Biochemist: The target is a DUF2280 domain-containing protein from Burkholderia, possibly just one domain of it, and the binder is a 70-residue minibinder.

Target sequence: MAALPENVKARIVQGLACFDSPSQVARDILAEFGLSVTPQHCESYDPTKAAGAKVGKKRRAEFEAIRAAFLADLGQSAMSHRAVRLRRLERLMTRAENSGNIVLTAQLIEQISRECEGAELADLQRRLAALGGNR

Starting binder: METPQEQIDRLFREDNAAARQYAEDVAWVRENDPGNAIVKLQELGAALEDHLLKSFDAVAAAQAEQRRQQ

What does the site look like?

Structural biologist: It is mostly helical. Binder helix 2 runs past the target's F19 to R27 and H81 to S99, while helix 1 lies against G100 to Q111. The surface mixes hydrophobic side chains, including L89, L92 and L104, with several arginines. All structures and binding outcomes here are computed by a model rather than measured.

Biochemist: What happens with A23->K/L52->N, a substitution in each helix?

Structural biologist: The pair is predicted to be severely damaging, and no reliable complex emerges. Binder A23 only grazes target Q111 and R114, whereas L52 rests on target L92 and L104. Asparagine would put a polar amide against those leucines, and lysine a positive charge near R114. Either could be responsible.

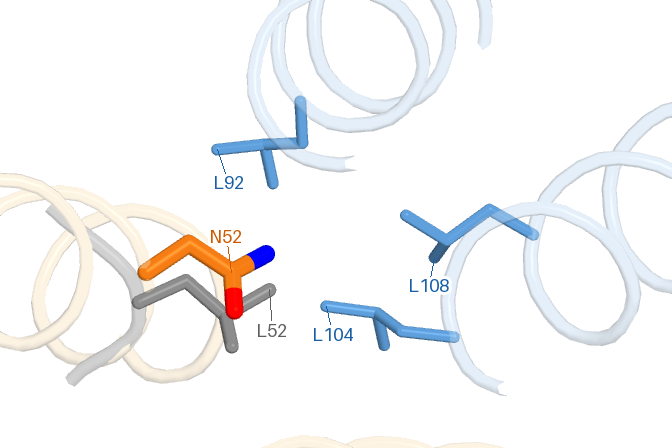
L52->N overlaid on the earlier pose near target L92, L104 and L108, with the old side chain gray, the new one orange and target residues blue. Each close-up shows one of several predicted models, with close polar atoms joined by dashes; only those that persist from model to model count as bonds in the text.

Biochemist: How does the starting design take F12->S/D57->L?

Structural biologist: It is predicted to bind far worse, with no dependable pose. Binder F12 lies against the target's G100 and N101, and D57 forms salt bridges with R27 and R95. Serine removes the ring and leucine the charge, but their effects cannot be separated.

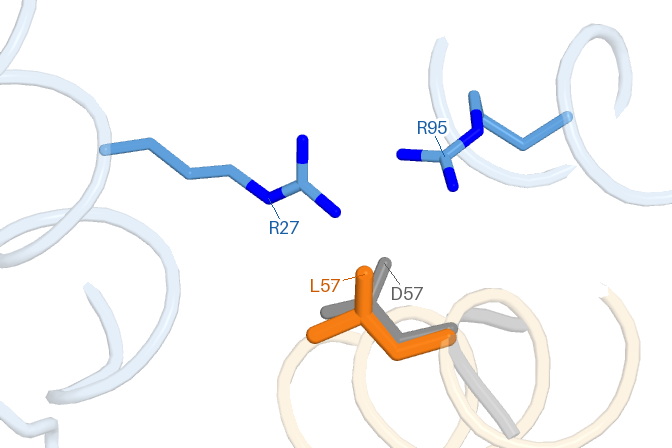
D57->L overlaid on the earlier pose, with target R27 and R95.

Biochemist: And F12->Y/I38->V/E49->K?

Structural biologist: This candidate is predicted to be highly deleterious, and its placement is uncertain. Tyrosine adds a hydroxyl near target N101, and valine shortens a side chain touching target H81. Binder E49 hydrogen-bonds to target S21 and pairs with R91, so reversing its charge is a plausible culprit, though it is not tested alone.

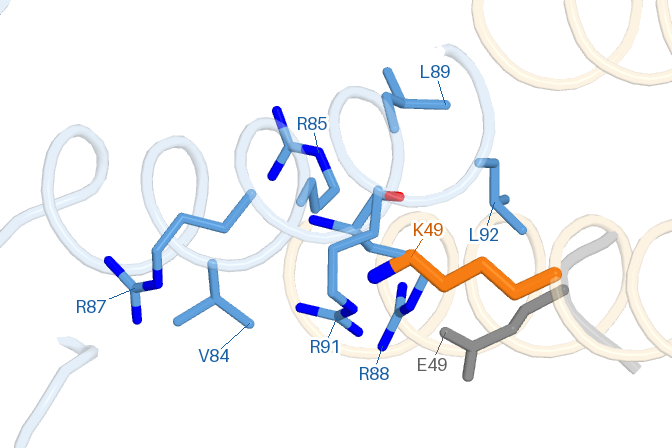
E49->K overlaid on the earlier pose, with target residues including R88, R91 and L92.

Biochemist: What about E43->I/G45->A/L52->Y, all in helix 2?

Structural biologist: Together they are predicted to weaken binding, so the starting design stays. I43 loses the glutamate's contact with target F19, A45 picks up target R85, and Y52 still touches L92 and L104. Binder E49 also loses a hydrogen bond to target S21. The bulkier tyrosine may displace the helix, or the missing F19 contact may matter more.

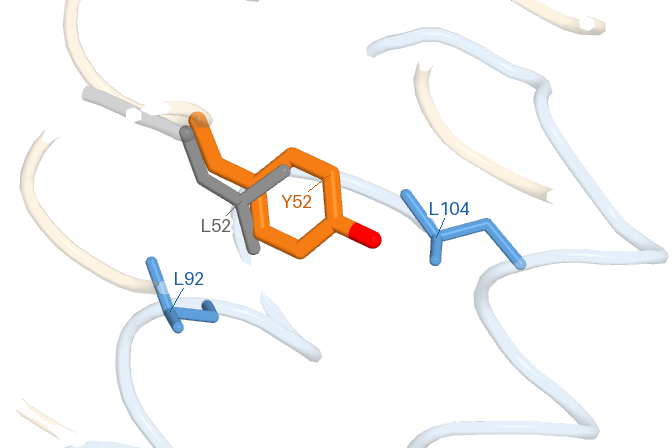
L52->Y beside target L92 and L104.

Biochemist: Where does F12->Q/G45->Q/A46->S lead?

Structural biologist: The combination is predicted to be advantageous, and it becomes the working design. Q12 stays against target N101 and hydrogen-bonds to the backbone of S99. Binder positions 45 and 46 hardly reached the target before; now Q45 bonds to the backbone of target R85, and S46 to that of F19. These polar groups seem suited to accessible main-chain atoms, but none can take the credit individually.

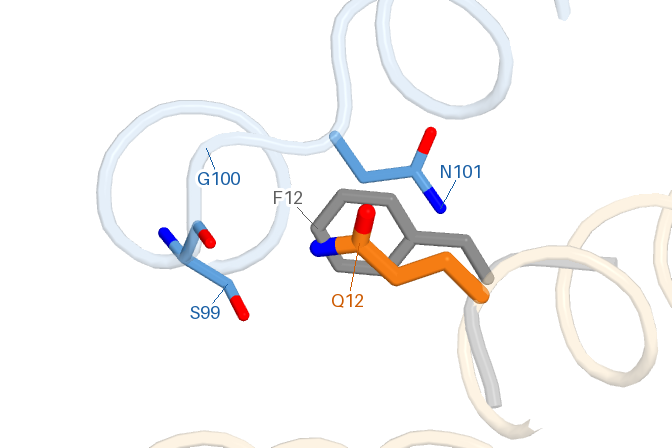
F12->Q beside target S99, G100 and N101.

Biochemist: What does D15->Q/Y22->F do in helix 1?

Structural biologist: It is predicted to strengthen binding, and both substitutions are carried forward. Binder D15 only brushes target N101 and L104, while the longer, uncharged glutamine hydrogen-bonds to N101 and leans on L104. F22 keeps the tyrosine's contacts with target L89 and Q111, and losing the hydroxyl may suit the leucine. The gain belongs to the pair.

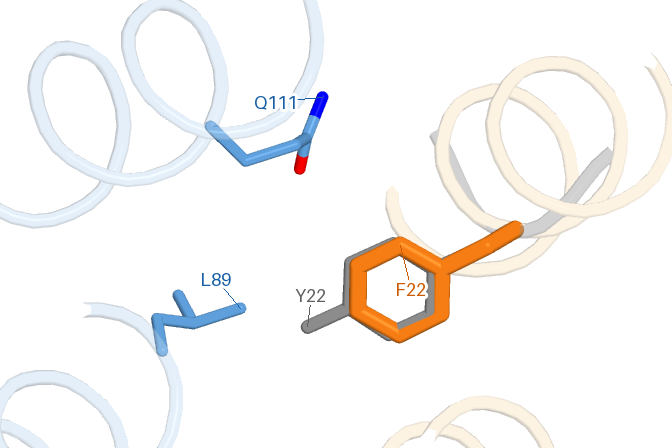
Y22->F beside target L89 and Q111.

Biochemist: How about L53->Q alone, in helix 2?

Structural biologist: That is predicted to bind worse than the working design. The leucine lies against target S23, Q24, R27 and R95. Glutamine makes hydrogen bonds to Q24 and R95, but binder E49 loses its bonds to target S21, and F22 leaves L89. Although these target neighbours are polar, their carbon stems apparently favor a hydrophobic partner.

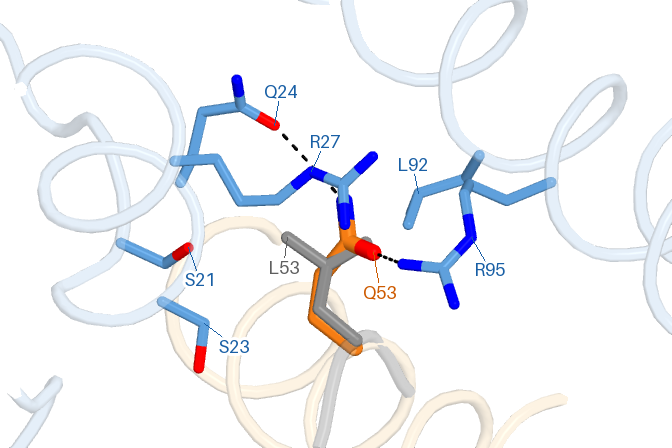
L53->Q among target residues including S23, Q24, R27 and R95.

Biochemist: And A19->D, in helix 1?

Structural biologist: A large loss of binding is predicted, and the model cannot place the binder with confidence. The alanine sits against target Q107, near L104 and L108. Aspartate probably forces extra bulk and a poorly solvated charge into a tight space.

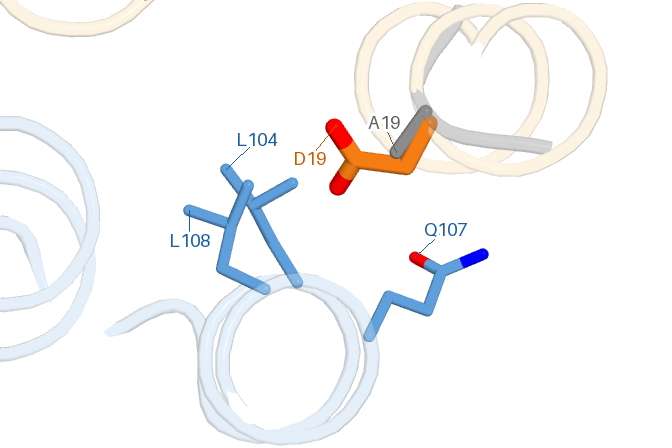
A19->D overlaid on the earlier pose, with target L104, Q107 and L108.

Biochemist: What comes of D50->T/F56->Y in helix 2?

Structural biologist: The prediction is strongly deleterious. Binder D50 touches target S21 and P22 and hydrogen-bonds to S23, including its backbone, as an aspartate often does at the start of a helix. Threonine holds none of this. Y56 keeps the phenylalanine's contacts with target R95, A96 and L104 and adds a bond to the L92 backbone. Losing D50 looks the likelier cause, though the pair leaves that open.

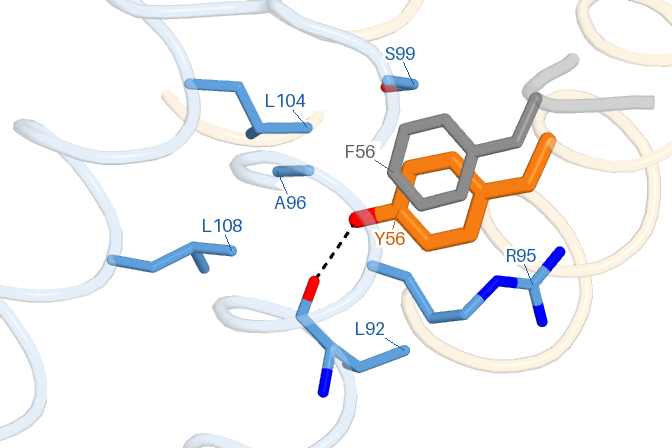
F56->Y among target residues including L92, R95, A96 and L104.

Biochemist: What if helix 2 takes L41->K/E43->R?

Structural biologist: Binding is predicted to weaken sharply. Binder L41 rests on target R85; lysine brings a like charge beside that arginine, although it also pairs with target E115. R43 no longer holds target F19. Repulsion and lost packing may both contribute.

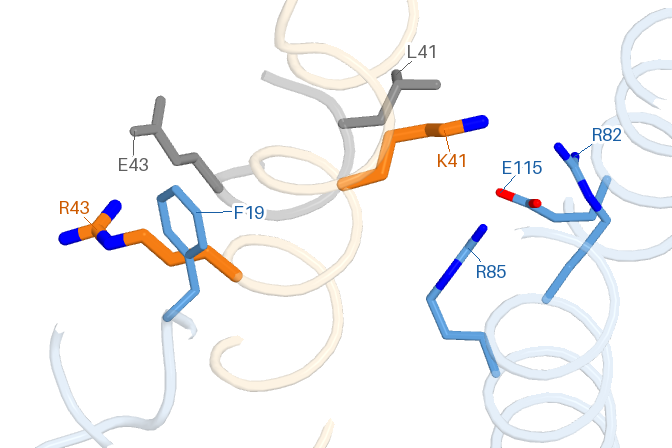
L41->K/E43->R with target F19, R82, R85 and E115.

Biochemist: And E43->G by itself?

Structural biologist: Even alone, it is predicted to be very damaging. Glycine all but loses the contact with target F19, and binder F22 slips off target L89. Isoleucine and arginine also gave up F19 in poorer candidates, which suggests that the glutamate's packing matters. Glycine may loosen the helix as well.

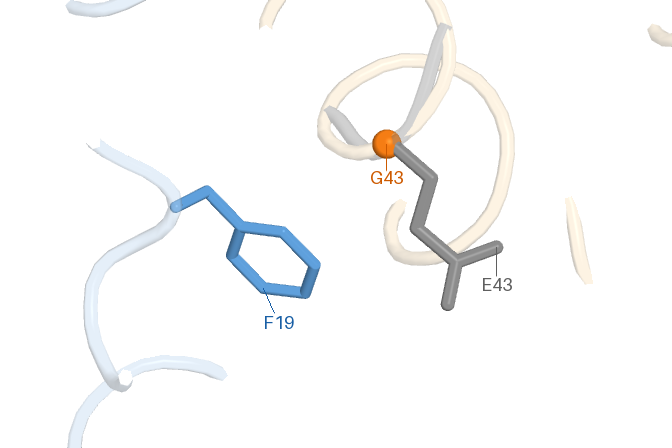
E43->G beside target F19.

Biochemist: What is the outcome for the neighbouring Q42->Y?

Structural biologist: It is predicted to be beneficial, and it joins the working design. The glutamine touches target F19 and hydrogen-bonds to R88. Tyrosine gives up that bond but packs among F19, F70, H81, V84 and R85, and hydrogen-bonds to H81. This substitution stands alone, so the gain is its own, probably because the ring fills a partly aromatic pocket that glutamine leaves open.

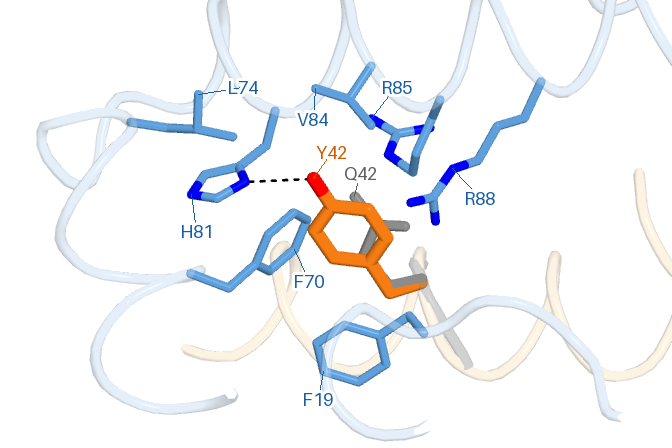
Q42->Y among target residues including F19, F70, H81, V84 and R85.

Biochemist: How does F22->Q/L53->D/F56->L fare?

Structural biologist: That candidate is predicted to bind much worse. Q22 hydrogen-bonds to target Q111 but abandons L89. D53 trades the leucine's broad packing for salt bridges with target R91 and R95. L56 retains R95 but loses the ring's contacts with A96, S99 and L104. The new polar bonds seem not to repay the lost packing, though the blame cannot be divided.

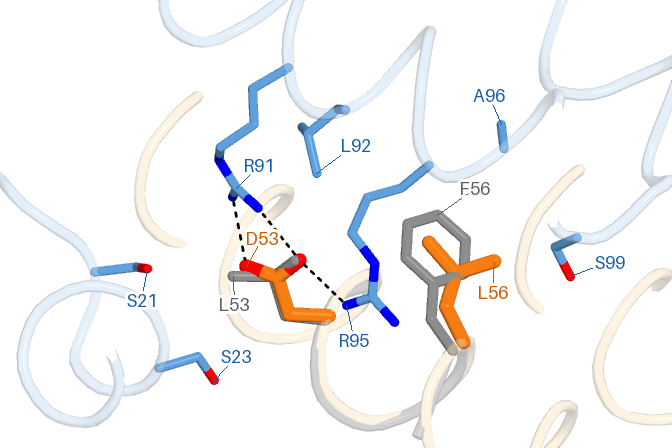
L53->D/F56->L with target residues including R91, L92, R95, A96 and S99.

Biochemist: What about I38->V on its own?

Structural biologist: It is predicted to be neutral, and the working design keeps isoleucine. Valine loses target A78 but still touches H81, so the extra carbon seems dispensable. That points toward F12->Y or E49->K as the trouble in the earlier candidate containing this valine.

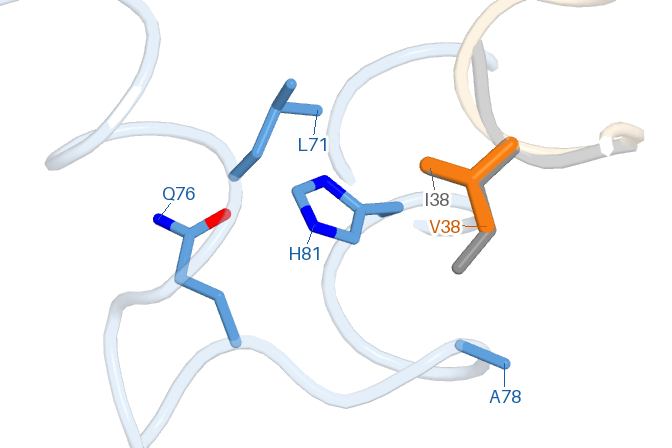
I38->V near target L71, Q76, A78 and H81.

Biochemist: And Q45->G, restoring the starting residue?

Structural biologist: The reversal is predicted to be tolerated, with essentially no change, and Q45 stays. The glutamine's packing on target R85 and L89 and its bond to the R85 backbone disappear, while glycine's own backbone bonds to target R88. Binder Y42 also gains contacts with L71 and R88, which may compensate. With Y42 present, at least, this glutamine appears optional.

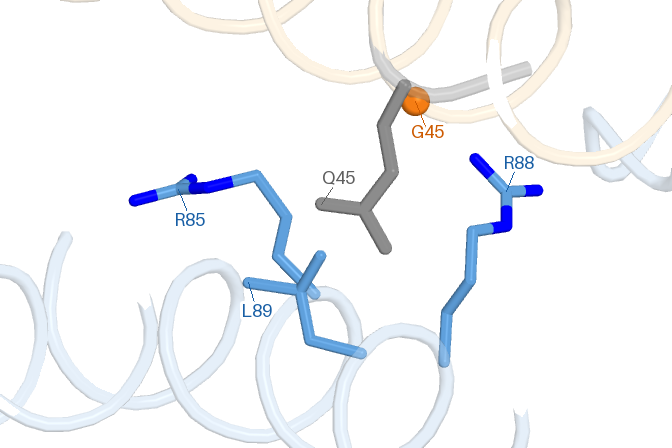
Q45->G beside target R85, R88 and L89.

Biochemist: What does P4->H/Q45->E give?

Structural biologist: It is predicted to bind about as well as the working design, and is not adopted. Binder position 4, in helix 1, makes no lasting target contact with either residue. E45 still lies against target R85 and L89 but lacks the backbone hydrogen bond, again suggesting that this bond matters little.

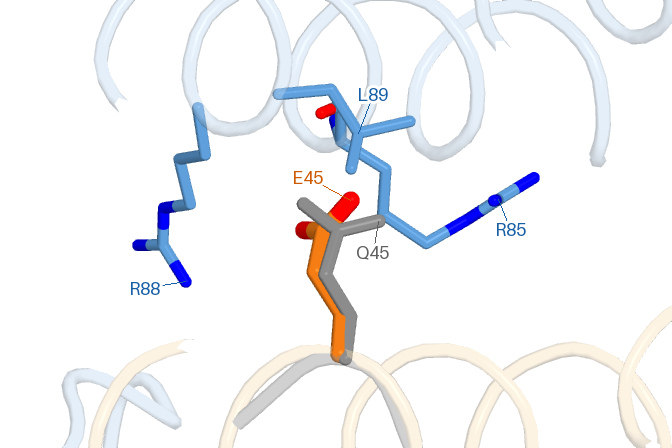
Q45->E beside target R85, R88 and L89.

Biochemist: Which design comes out best overall?

Structural biologist: The one carrying F12->Q/D15->Q/Y22->F/Q42->Y/G45->Q/A46->S. It is predicted to bind far better than the starting design, with a confidently modelled interface.

Final binder: METPQEQIDRLQREQNAAARQFAEDVAWVRENDPGNAIVKLYELQSALEDHLLKSFDAVAAAQAEQRRQQ

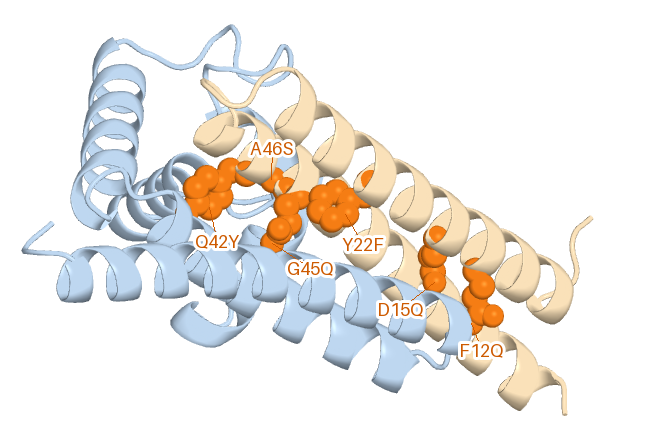
The whole final complex, with the target pale blue, the binder pale orange and side chains that differ from the start as orange spheres.

Biochemist: So what does this target want from a binder?

Structural biologist: Judging from single substitutions, the predictions favor tyrosine at binder position 42 for the pocket around target F19, F70 and H81, glutamate at 43 against F19, leucine at 53, and a small, uncharged alanine at 19 against target Q107.

Combined substitutions give less certain support to hydrophobic F22, L41, L52 and F56 on the binder, covering target leucines and arginine stems, and to acidic E49, D50 and D57, facing target S21, S23, R27 and R91. They also favor neutral hydrogen-bonding side chains: binder Q12 and Q15 by target N101, and S46 by the F19 backbone. Binder positions 38 and 45 allow some latitude.

The predictions argue against aspartate at binder position 19, replacing E43, putting positive charges beside the target's arginines, and giving up close hydrophobic packing merely to gain a hydrogen bond or salt bridge.